# Mutating a minibinder against a phage head morphogenesis domain

The target is a phage head morphogenesis domain-containing protein from Pseudomonadota, and the sequence may cover just one domain. Its site combines helices, strands and loops, with hydrophobic patches among polar and charged side chains.

Target: MLSTVKFNSAKVTNAVKADLRANIDKLPEFDGSHFELIYDSALASIQAGRKLSILYQAIIKLAVPSMTKIRAGEIAEFLNNQATAIMEQEQQLALGITHAFWCYSSAPCMAHPKNPSEEEIKQDKAHKAADGKRYEVATGMYLDNSWTLPGRGWGCKCYSRSVIPGLA

Starting binder, 78 residues: QEDKLLEGYKEFKKTQKIFEKYLKEKGNEEGLKFLEKAEKYIDKKMKKEFKDAEKQGEINIQMEEYLLDVLKFILENQ

Co-folded model of the target and the binder:
């Protein structure tokens, strides 16, 4: 009965879809002819519970001239993680969860951990320092000069741990 | 912070035991089966993917997602 695939598909709201479209639109590698294939493939990955191979293969199949396998993987991770962070925020709010802890995972918040950019190093450092801090789910945490959520940054692997009312 | 995945797993099991206690007190066998399936899935991922640093972050996200789904189930069946 319980399935990761079906459990995620019910959570993909219009807000999640709009955010996904905006994030695809920001990527310089794609034009209007690519948009719907990438969007549909990203949705499929999200609905399957993070099946990045679906999205990755769709990106590779487009044969964009400057696209590397590494870049395609980074894009797939980004698009899925961005959407998942919003899905989680919406679920938390719908369940009456108002606060959560920012949790730094054991993996660095870098898309390129073997050769990270200066921006990736700064992001990872800031997110590591945020570990264990309580934040309002509706607002997020002010990091990297913006209000953000765990999993929203390029290469971010942080997660949220809900403060569940009545269980503390 | 080196053992963040294990810390997350410990918190997952703690919360799961609280949900289990609540469901048992209510006699909610469907909820208990749902919770058991979520636990088995997470345990399988932990065993399979524990050593992969990139996968560790994914497992933590999955644990949170499952706990929220169990909470939703509990609230919908009160």
């Amino acid at each position: 009965m319980l399935s990761t695939v079906k459990f995620n598909s019910a959570k993909v709201t219009n807000a999640v879809k709009a955010d996904l479209r905006a994030n695809i639109d920001k990527l310089p590698e794609f034009d209007g002819s690519h948009f719907e294939l990438i969007y549909d493939s990203a949705l499929a990955s999200i609905q399957a519970g993070r099946k990045l191979s679906i999205l990755y293969q769709a990106i590779i199949k487009l044969a964009v001239p400057s696209m590397t396998k590494i870049r395609a993987g980074e894009i797939a991770e980004f698009l899925n993680n961005q959407a998942t962070a919003i899905m989680e925020q919406e679920q938390q709010l719908a369940l009456g969860i108002t606060h959560a802890f920012w949790c730094y995972s054991s993996a660095p918040c870098m898309a390129h951990p073997k050769n990270p950019s200066e921006e990736e190093i700064k992001q990872d450092k800031a997110h590591k320092a945020a570990d264990g801090k309580r934040y309002e789910v509706a607002t997020g945490m002010y990091l990297d000069n913006s209000w953000t959520l765990p999993g929203r940054g390029w290469g971010c692997k942080c997660y949220s741990r809900s403060v569940i009312p009545g269980l503390a | 912070q080196e053992d963040k995945l294990l810390e997350g797993y410990k918190e997952f099991k703690k919360t799961q035991k609280i949900f289990e206690k609540y469901l048992k007190e209510k006699g909610n066998e469907e909820g208990l089966k749902f919770l058991e399936k979520a636990e088995k899935y997470i345990d399988k991922k932990m065993k399979k993917e524990f050593k992969d640093a990139e996968k560790q972050g994914e497992i933590n996200i999955q644990m949170e997602e499952y706990l929220l789904d169990v909470l939703k189930f509990i609230l919908e069946n009160q």

The binder's third helix runs across target Arg50, Tyr159, Ser162, Gln91 and Leu95. Its first helix reaches target Asp131 and Leu167, and its second meets the target's N-terminus.

All structures and changes in binding here are computed, not measured. Each mutant is built on and compared with the template, the best design so far.

## Gln62 to Asp

Binder Gln62, in the third helix, makes no lasting contact with the target. Replacing it with Asp is predicted to be very harmful, and the mutant has no reliable pose. No lost contact explains this, though the added negative charge may be unwelcome here.

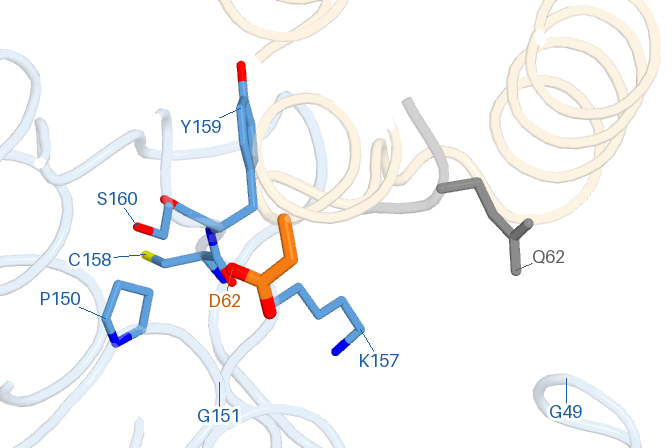
Gln62 to Asp laid onto the template's pose, with the old side chain gray, the new one orange, and target residues including Gly49 and Tyr159 blue. Here and below, any dashes link polar atoms that lie close in one sampled model; the discussion ignores those that don't recur across predictions.

## Leu71 to Tyr

Further along that helix, binder Leu71 rests on target Leu95. The Tyr mutant comes out ahead in the prediction and becomes the template. Its ring keeps Leu95 and also reaches target Ile97, Ile164 and Pro165, probably covering a hydrophobic patch too broad for leucine.

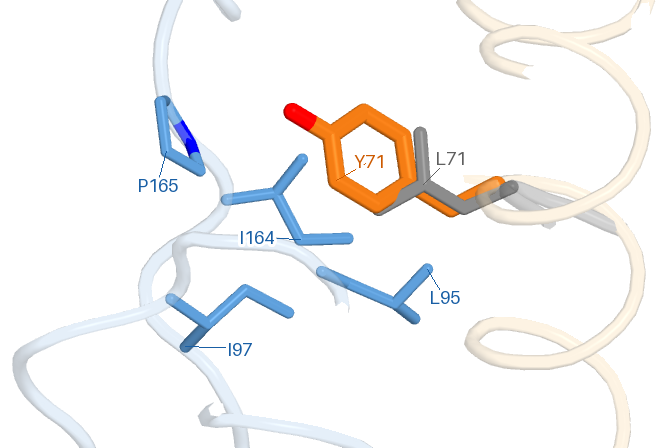
Leu71 to Tyr with target Leu95, Ile97, Ile164 and Pro165.

## Phe19 to Leu

In this template, Phe19 of the first helix lies against target Ile164 and Leu167. Leucine here is computed to be strongly unfavorable. It touches only Leu167, suggesting that it is too small to span both.

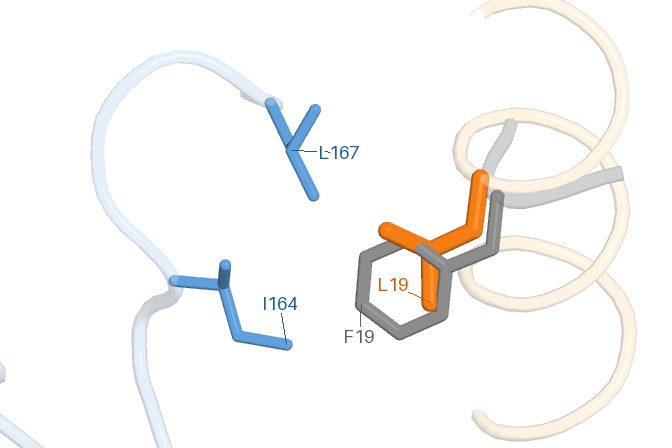
Phe19 to Leu with target Ile164 and Leu167.

## Glu54 to Arg

Binder Glu54, in the third helix, sits near the like charge of target Glu77. Reversing the charge is predicted to be harmless but no help, so the template stays. Arg54 only grazes Glu77, and this pairing probably matters little.

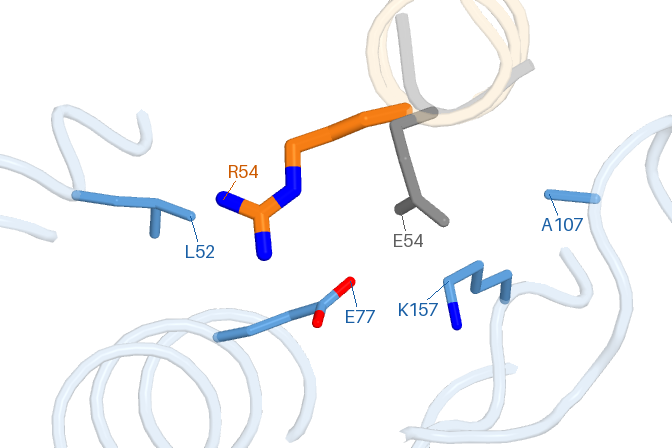
Glu54 to Arg near target Glu77 and Lys157.

## Lys4 to Arg and Phe19 to Leu

Binder Lys4, early in the first helix, forms a salt bridge with target Asp131, while Phe19 covers Ile164 and Leu167. This mutant comes out far behind in the prediction. Arg4 keeps the bridge and adds contacts along target Tyr104 to Ser106, but Leu19 again misses Ile164. Given its effect alone, Leu19 is the likely cause.

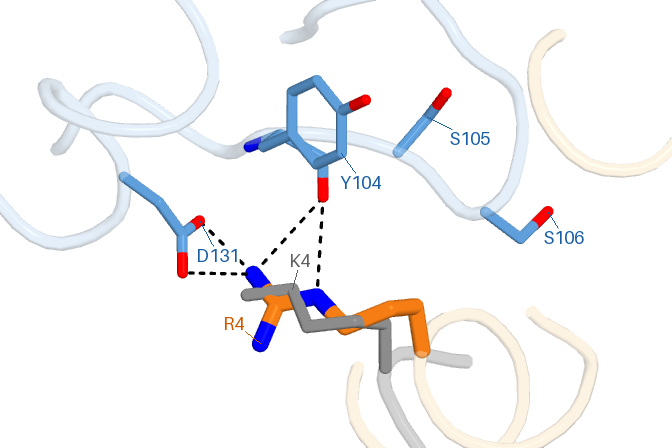
Lys4 to Arg with target Tyr104, Ser105, Ser106 and Asp131.

## Glu30 to Asp and Leu68 to Ala

Binder Glu30, in the second helix, has no stable target partner, whereas Leu68, in the third, nestles against target Gln91, Gln92 and Leu95. The pair is predicted to be severely harmful, leaving no trustworthy pose. Alanine could leave a central cavity, but neither mutation is tested alone.

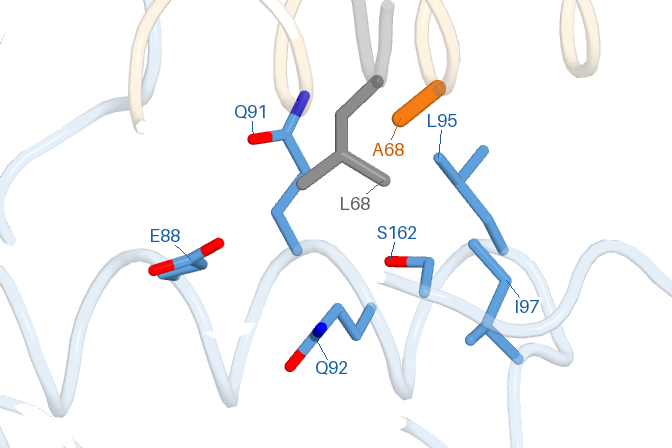
Leu68 to Ala with target Gln91, Gln92 and Leu95.

## Glu30 to Ala

Here only binder Glu30 changes, a residue with no persistent target contact. The mutation is computed to be unfavorable. Ala30 makes no contact either, but binder Asp69 trades its salt bridge to target Lys11 for a hydrogen bond to Ser9. That may contribute, though the link to position 30 is unclear.

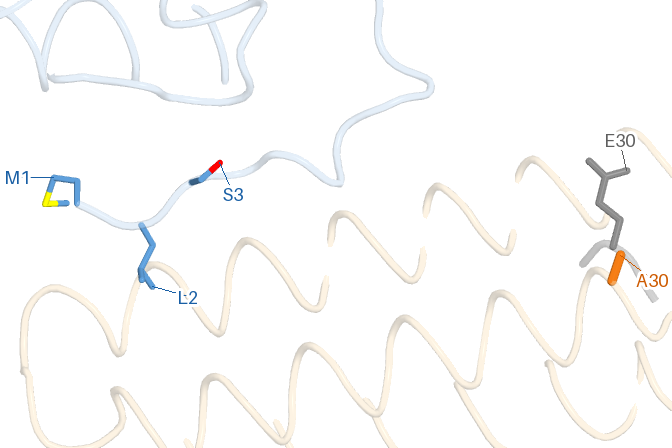
Glu30 to Ala near target Met1, Leu2 and Ser3.

## Phe19 to Tyr and Phe34 to Pro

Binder Phe19 spans target Ile164 and Leu167, and Phe34, in the second helix, touches Leu2. The prediction puts this mutant far behind. Tyr19 loses Ile164, as leucine did, so size alone seems insufficient there. Pro34 touches target Leu2 and Val5 but may distort its helix, and either mutation could be responsible.

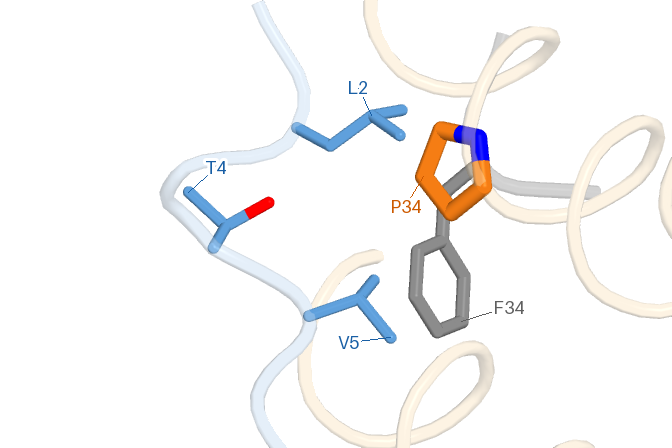
Phe34 to Pro with target Leu2, Thr4 and Val5.

## Gln1 to Gly and Lys37 to Glu

The binder's N-terminal Gln1 leans on target Ser106, while Lys37, in the second helix, brushes Val5. Together the mutations are predicted to be helpful, and both enter the template. Gly1 hydrogen-bonds through its backbone to Ser106 and to the backbone of Ser105, and Glu37 has no regular partner. Glycine's flexibility may allow a closer approach, though its share is not isolated.

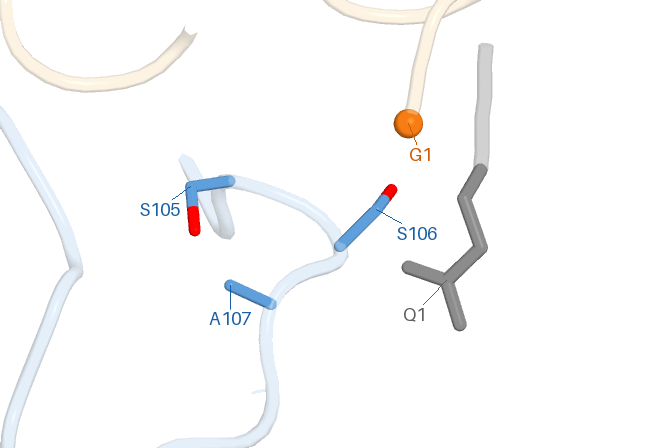
Gln1 to Gly with target Ser105, Ser106 and Ala107.

## Asp69 to Asn

Binder Asp69, in the third helix, has a salt bridge to target Lys11 and a hydrogen bond to Gln91. The Asn mutant comes out behind in the prediction. It keeps the hydrogen bond but loses the bridge, which suggests that the charge matters.

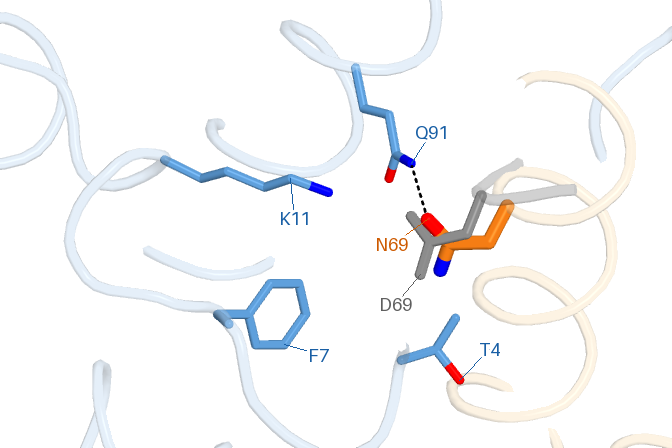
Asp69 to Asn with target Lys11 and Gln91.

## Ala38 to Ser and Ile61 to Leu

Binder Ala38, in the second helix, lacks a consistent target contact, and Ile61, in the third, skims target Arg50, Thr84 and Tyr159. The combination is computed to be favorable and is carried forward. Ser38 gains no partner, while Leu61 settles against Arg50. Leucine's branching may suit the arginine's aliphatic stem, but serine could also contribute.

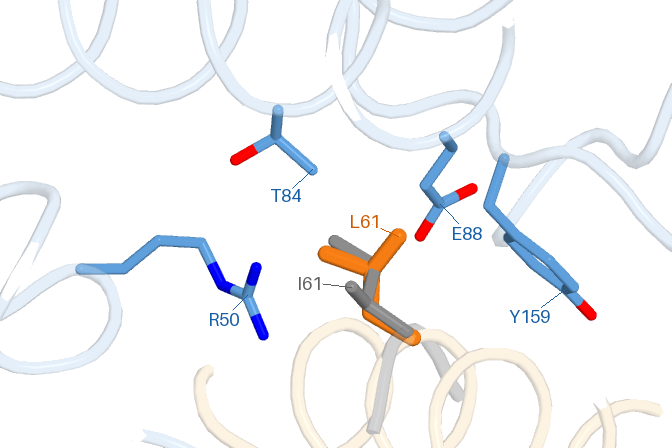
Ile61 to Leu with target Arg50, Thr84, Glu88 and Tyr159.

## Phe34 to Tyr and Gln62 to Asp

Binder Phe34 now has no firm target contact, and Gln62 just reaches target Arg50. This mutant is predicted to be very harmful. The pose shifts, Tyr34 grazes target Thr4, and binder Leu61 and Glu65 let go of Arg50. Asp62 lies near target Glu88, so repulsion could explain both this result and its earlier one.

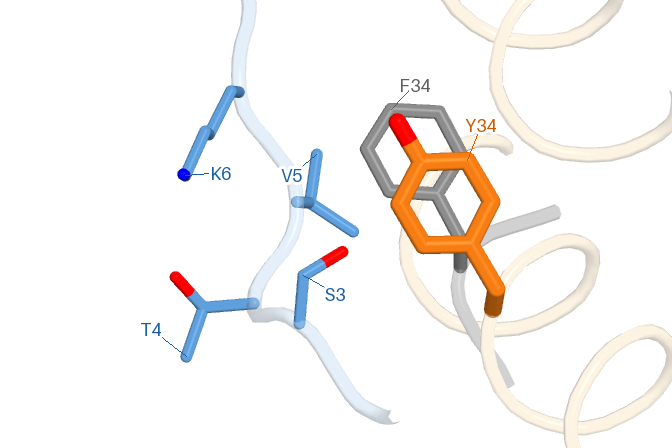
Phe34 to Tyr near target Thr4 and Val5, with the old binder laid onto the new pose.

## Asn60 to Ile and Leu75 to Met

In the third helix, binder Asn60 both touches and hydrogen-bonds to target Tyr159, and Leu75 rests on Leu95. The mutant falls behind in the prediction. Ile60 keeps only the packing, Met75 leaves Leu95, and binder Glu58 loses its salt bridge to target Arg50. These losses may add up.

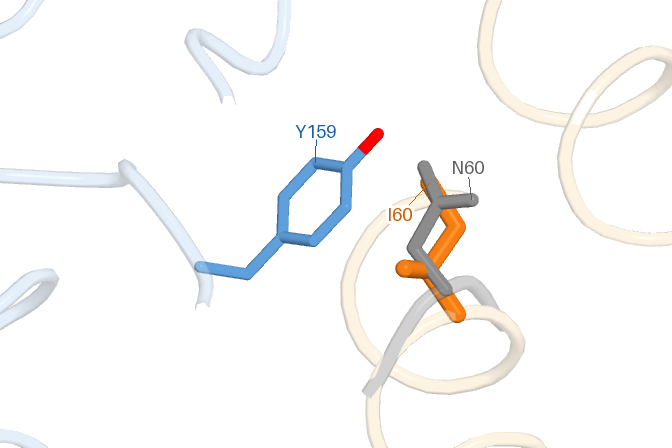
Asn60 to Ile with target Tyr159.

## Glu37 to Tyr and Asp69 to Ile

Binder Glu37 now lies against target Leu2, and Asp69 pairs with Lys11 and Gln91. The two mutations are computed to be unfavorable. Tyr37 only skims the target's N-terminus, while Ile69 exchanges its polar partners for target Phe7. As with Asn69, the missing salt bridge is a plausible cause.

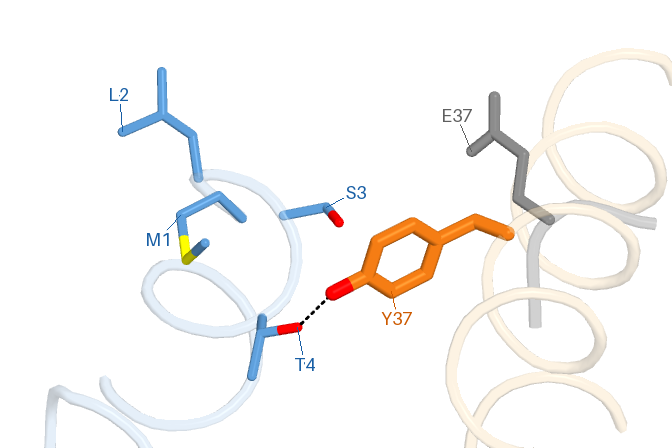
Glu37 to Tyr with target Met1, Leu2, Ser3 and Thr4.

## Lys4 to Leu and Asn60 to His

Binder Lys4 bridges to target Asp131, and Asn60 hydrogen-bonds to Tyr159. Changing both is predicted to be harmful. His60 preserves the Tyr159 contacts, while Leu4 loses the bridge and scarcely meets target Tyr104 and Ser105. Leucine may offer too little in these polar surroundings.

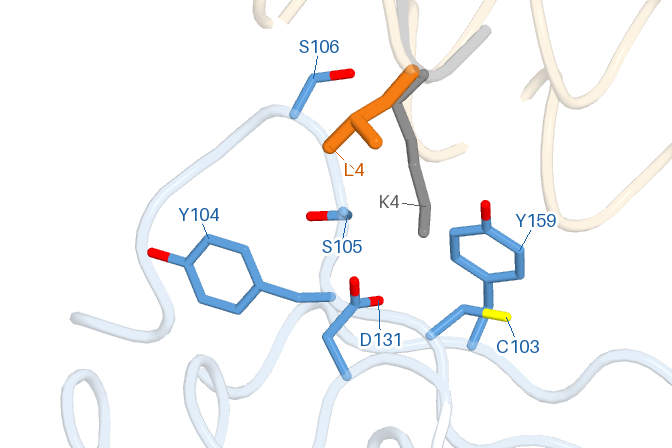
Lys4 to Leu with target Tyr104, Ser105 and Asp131.

## Glu58 to Asp and Asn60 to Glu

Binder Glu58, in the third helix, forms a salt bridge with target Arg50, near the bond from Asn60 to Tyr159. This mutant comes out behind in the prediction. Asp58 keeps the bridge, and Glu60 still touches Tyr159 but hydrogen-bonds to target Ser106 instead. The contacts offer no clear explanation.

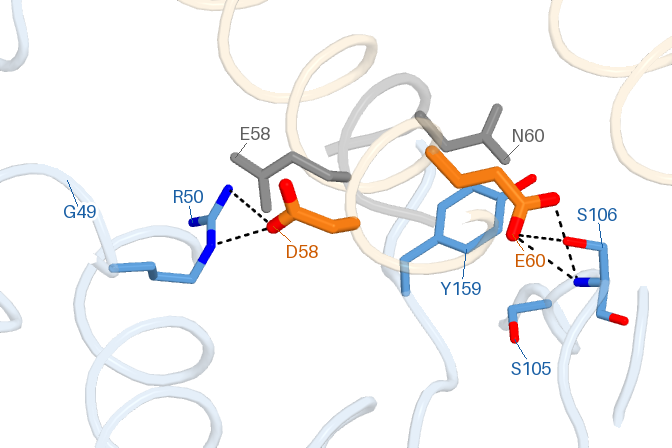
Asn60 to Glu and Glu58 to Asp with target Arg50, Ser105, Ser106 and Tyr159.

## Lys4 to Glu and Asn60 to His

Again the binder residues are Lys4, paired with target Asp131, and Asn60, bonded to Tyr159. The mutant is predicted to be harmless, with no gain, and is not kept. Glu4 lies against target Ser105 and hydrogen-bonds to Ser106, while His60 only packs against Tyr159. Neither original bond therefore seems essential. Since the Leu4 mutant also carries His60, the difference points to a preference for a polar residue at position 4.

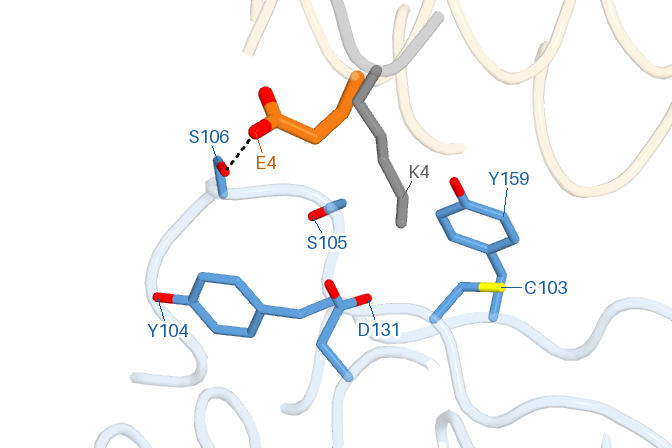
Lys4 to Glu with target Ser105, Ser106 and Asp131.

## Leu75 to Phe

Binder Leu75 contacts target Leu95 near the end of the third helix. Phenylalanine comes out level in the prediction, leaving the template unchanged. The ring also rests on Leu95, and its extra bulk apparently finds nothing more to cover.

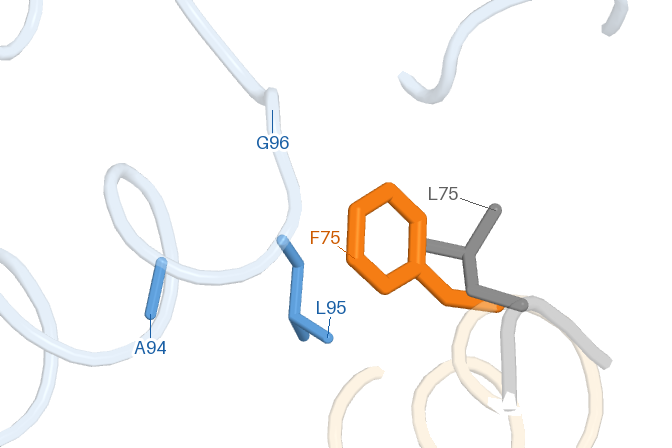
Leu75 to Phe with target Ala94, Leu95 and Gly96.

## What this target wants

The best design carries Gly1, Glu37, Ser38, Leu61 and Tyr71. It comes out far ahead of the start in the prediction, with a confidently modelled interface.

Final binder: GEDKLLEGYKEFKKTQKIFEKYLKEKGNEEGLKFLEESEKYIDKKMKKEFKDAEKQGEINLQMEEYLLDVYKFILENQ

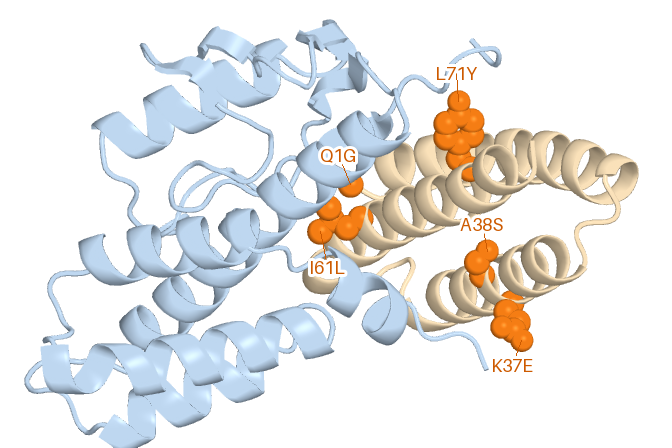
The final complex, with the target pale blue, the binder pale orange and side chains that differ from the start as orange spheres.

The predictions favor broad hydrophobic coverage: binder Tyr71 across target Leu95, Ile97, Ile164 and Pro165, and Phe19 on Ile164 and Leu167. Binder Leu68 and either Leu or Phe at 75 add packing on Leu95. Gly1 beside target Ser105 and Leu61 on Arg50 also appear suitable, although each arrived with a second mutation.

Around this packing, they favor an acid at binder position 69 for target Lys11 and polar side chains at 4 and 60. The model also retains salt bridges from binder Glu58 and Glu65 to target Arg50, and hydrogen bonds from Glu64 to Ser162, though none is tested in isolation.

The predictions argue against Asp at binder position 62, a smaller residue at 19 and loss of the charge at 69. Alanine at 68 and proline at 34 remain suspect, and the cost of Ala30 shows that even a residue with no target contact can matter.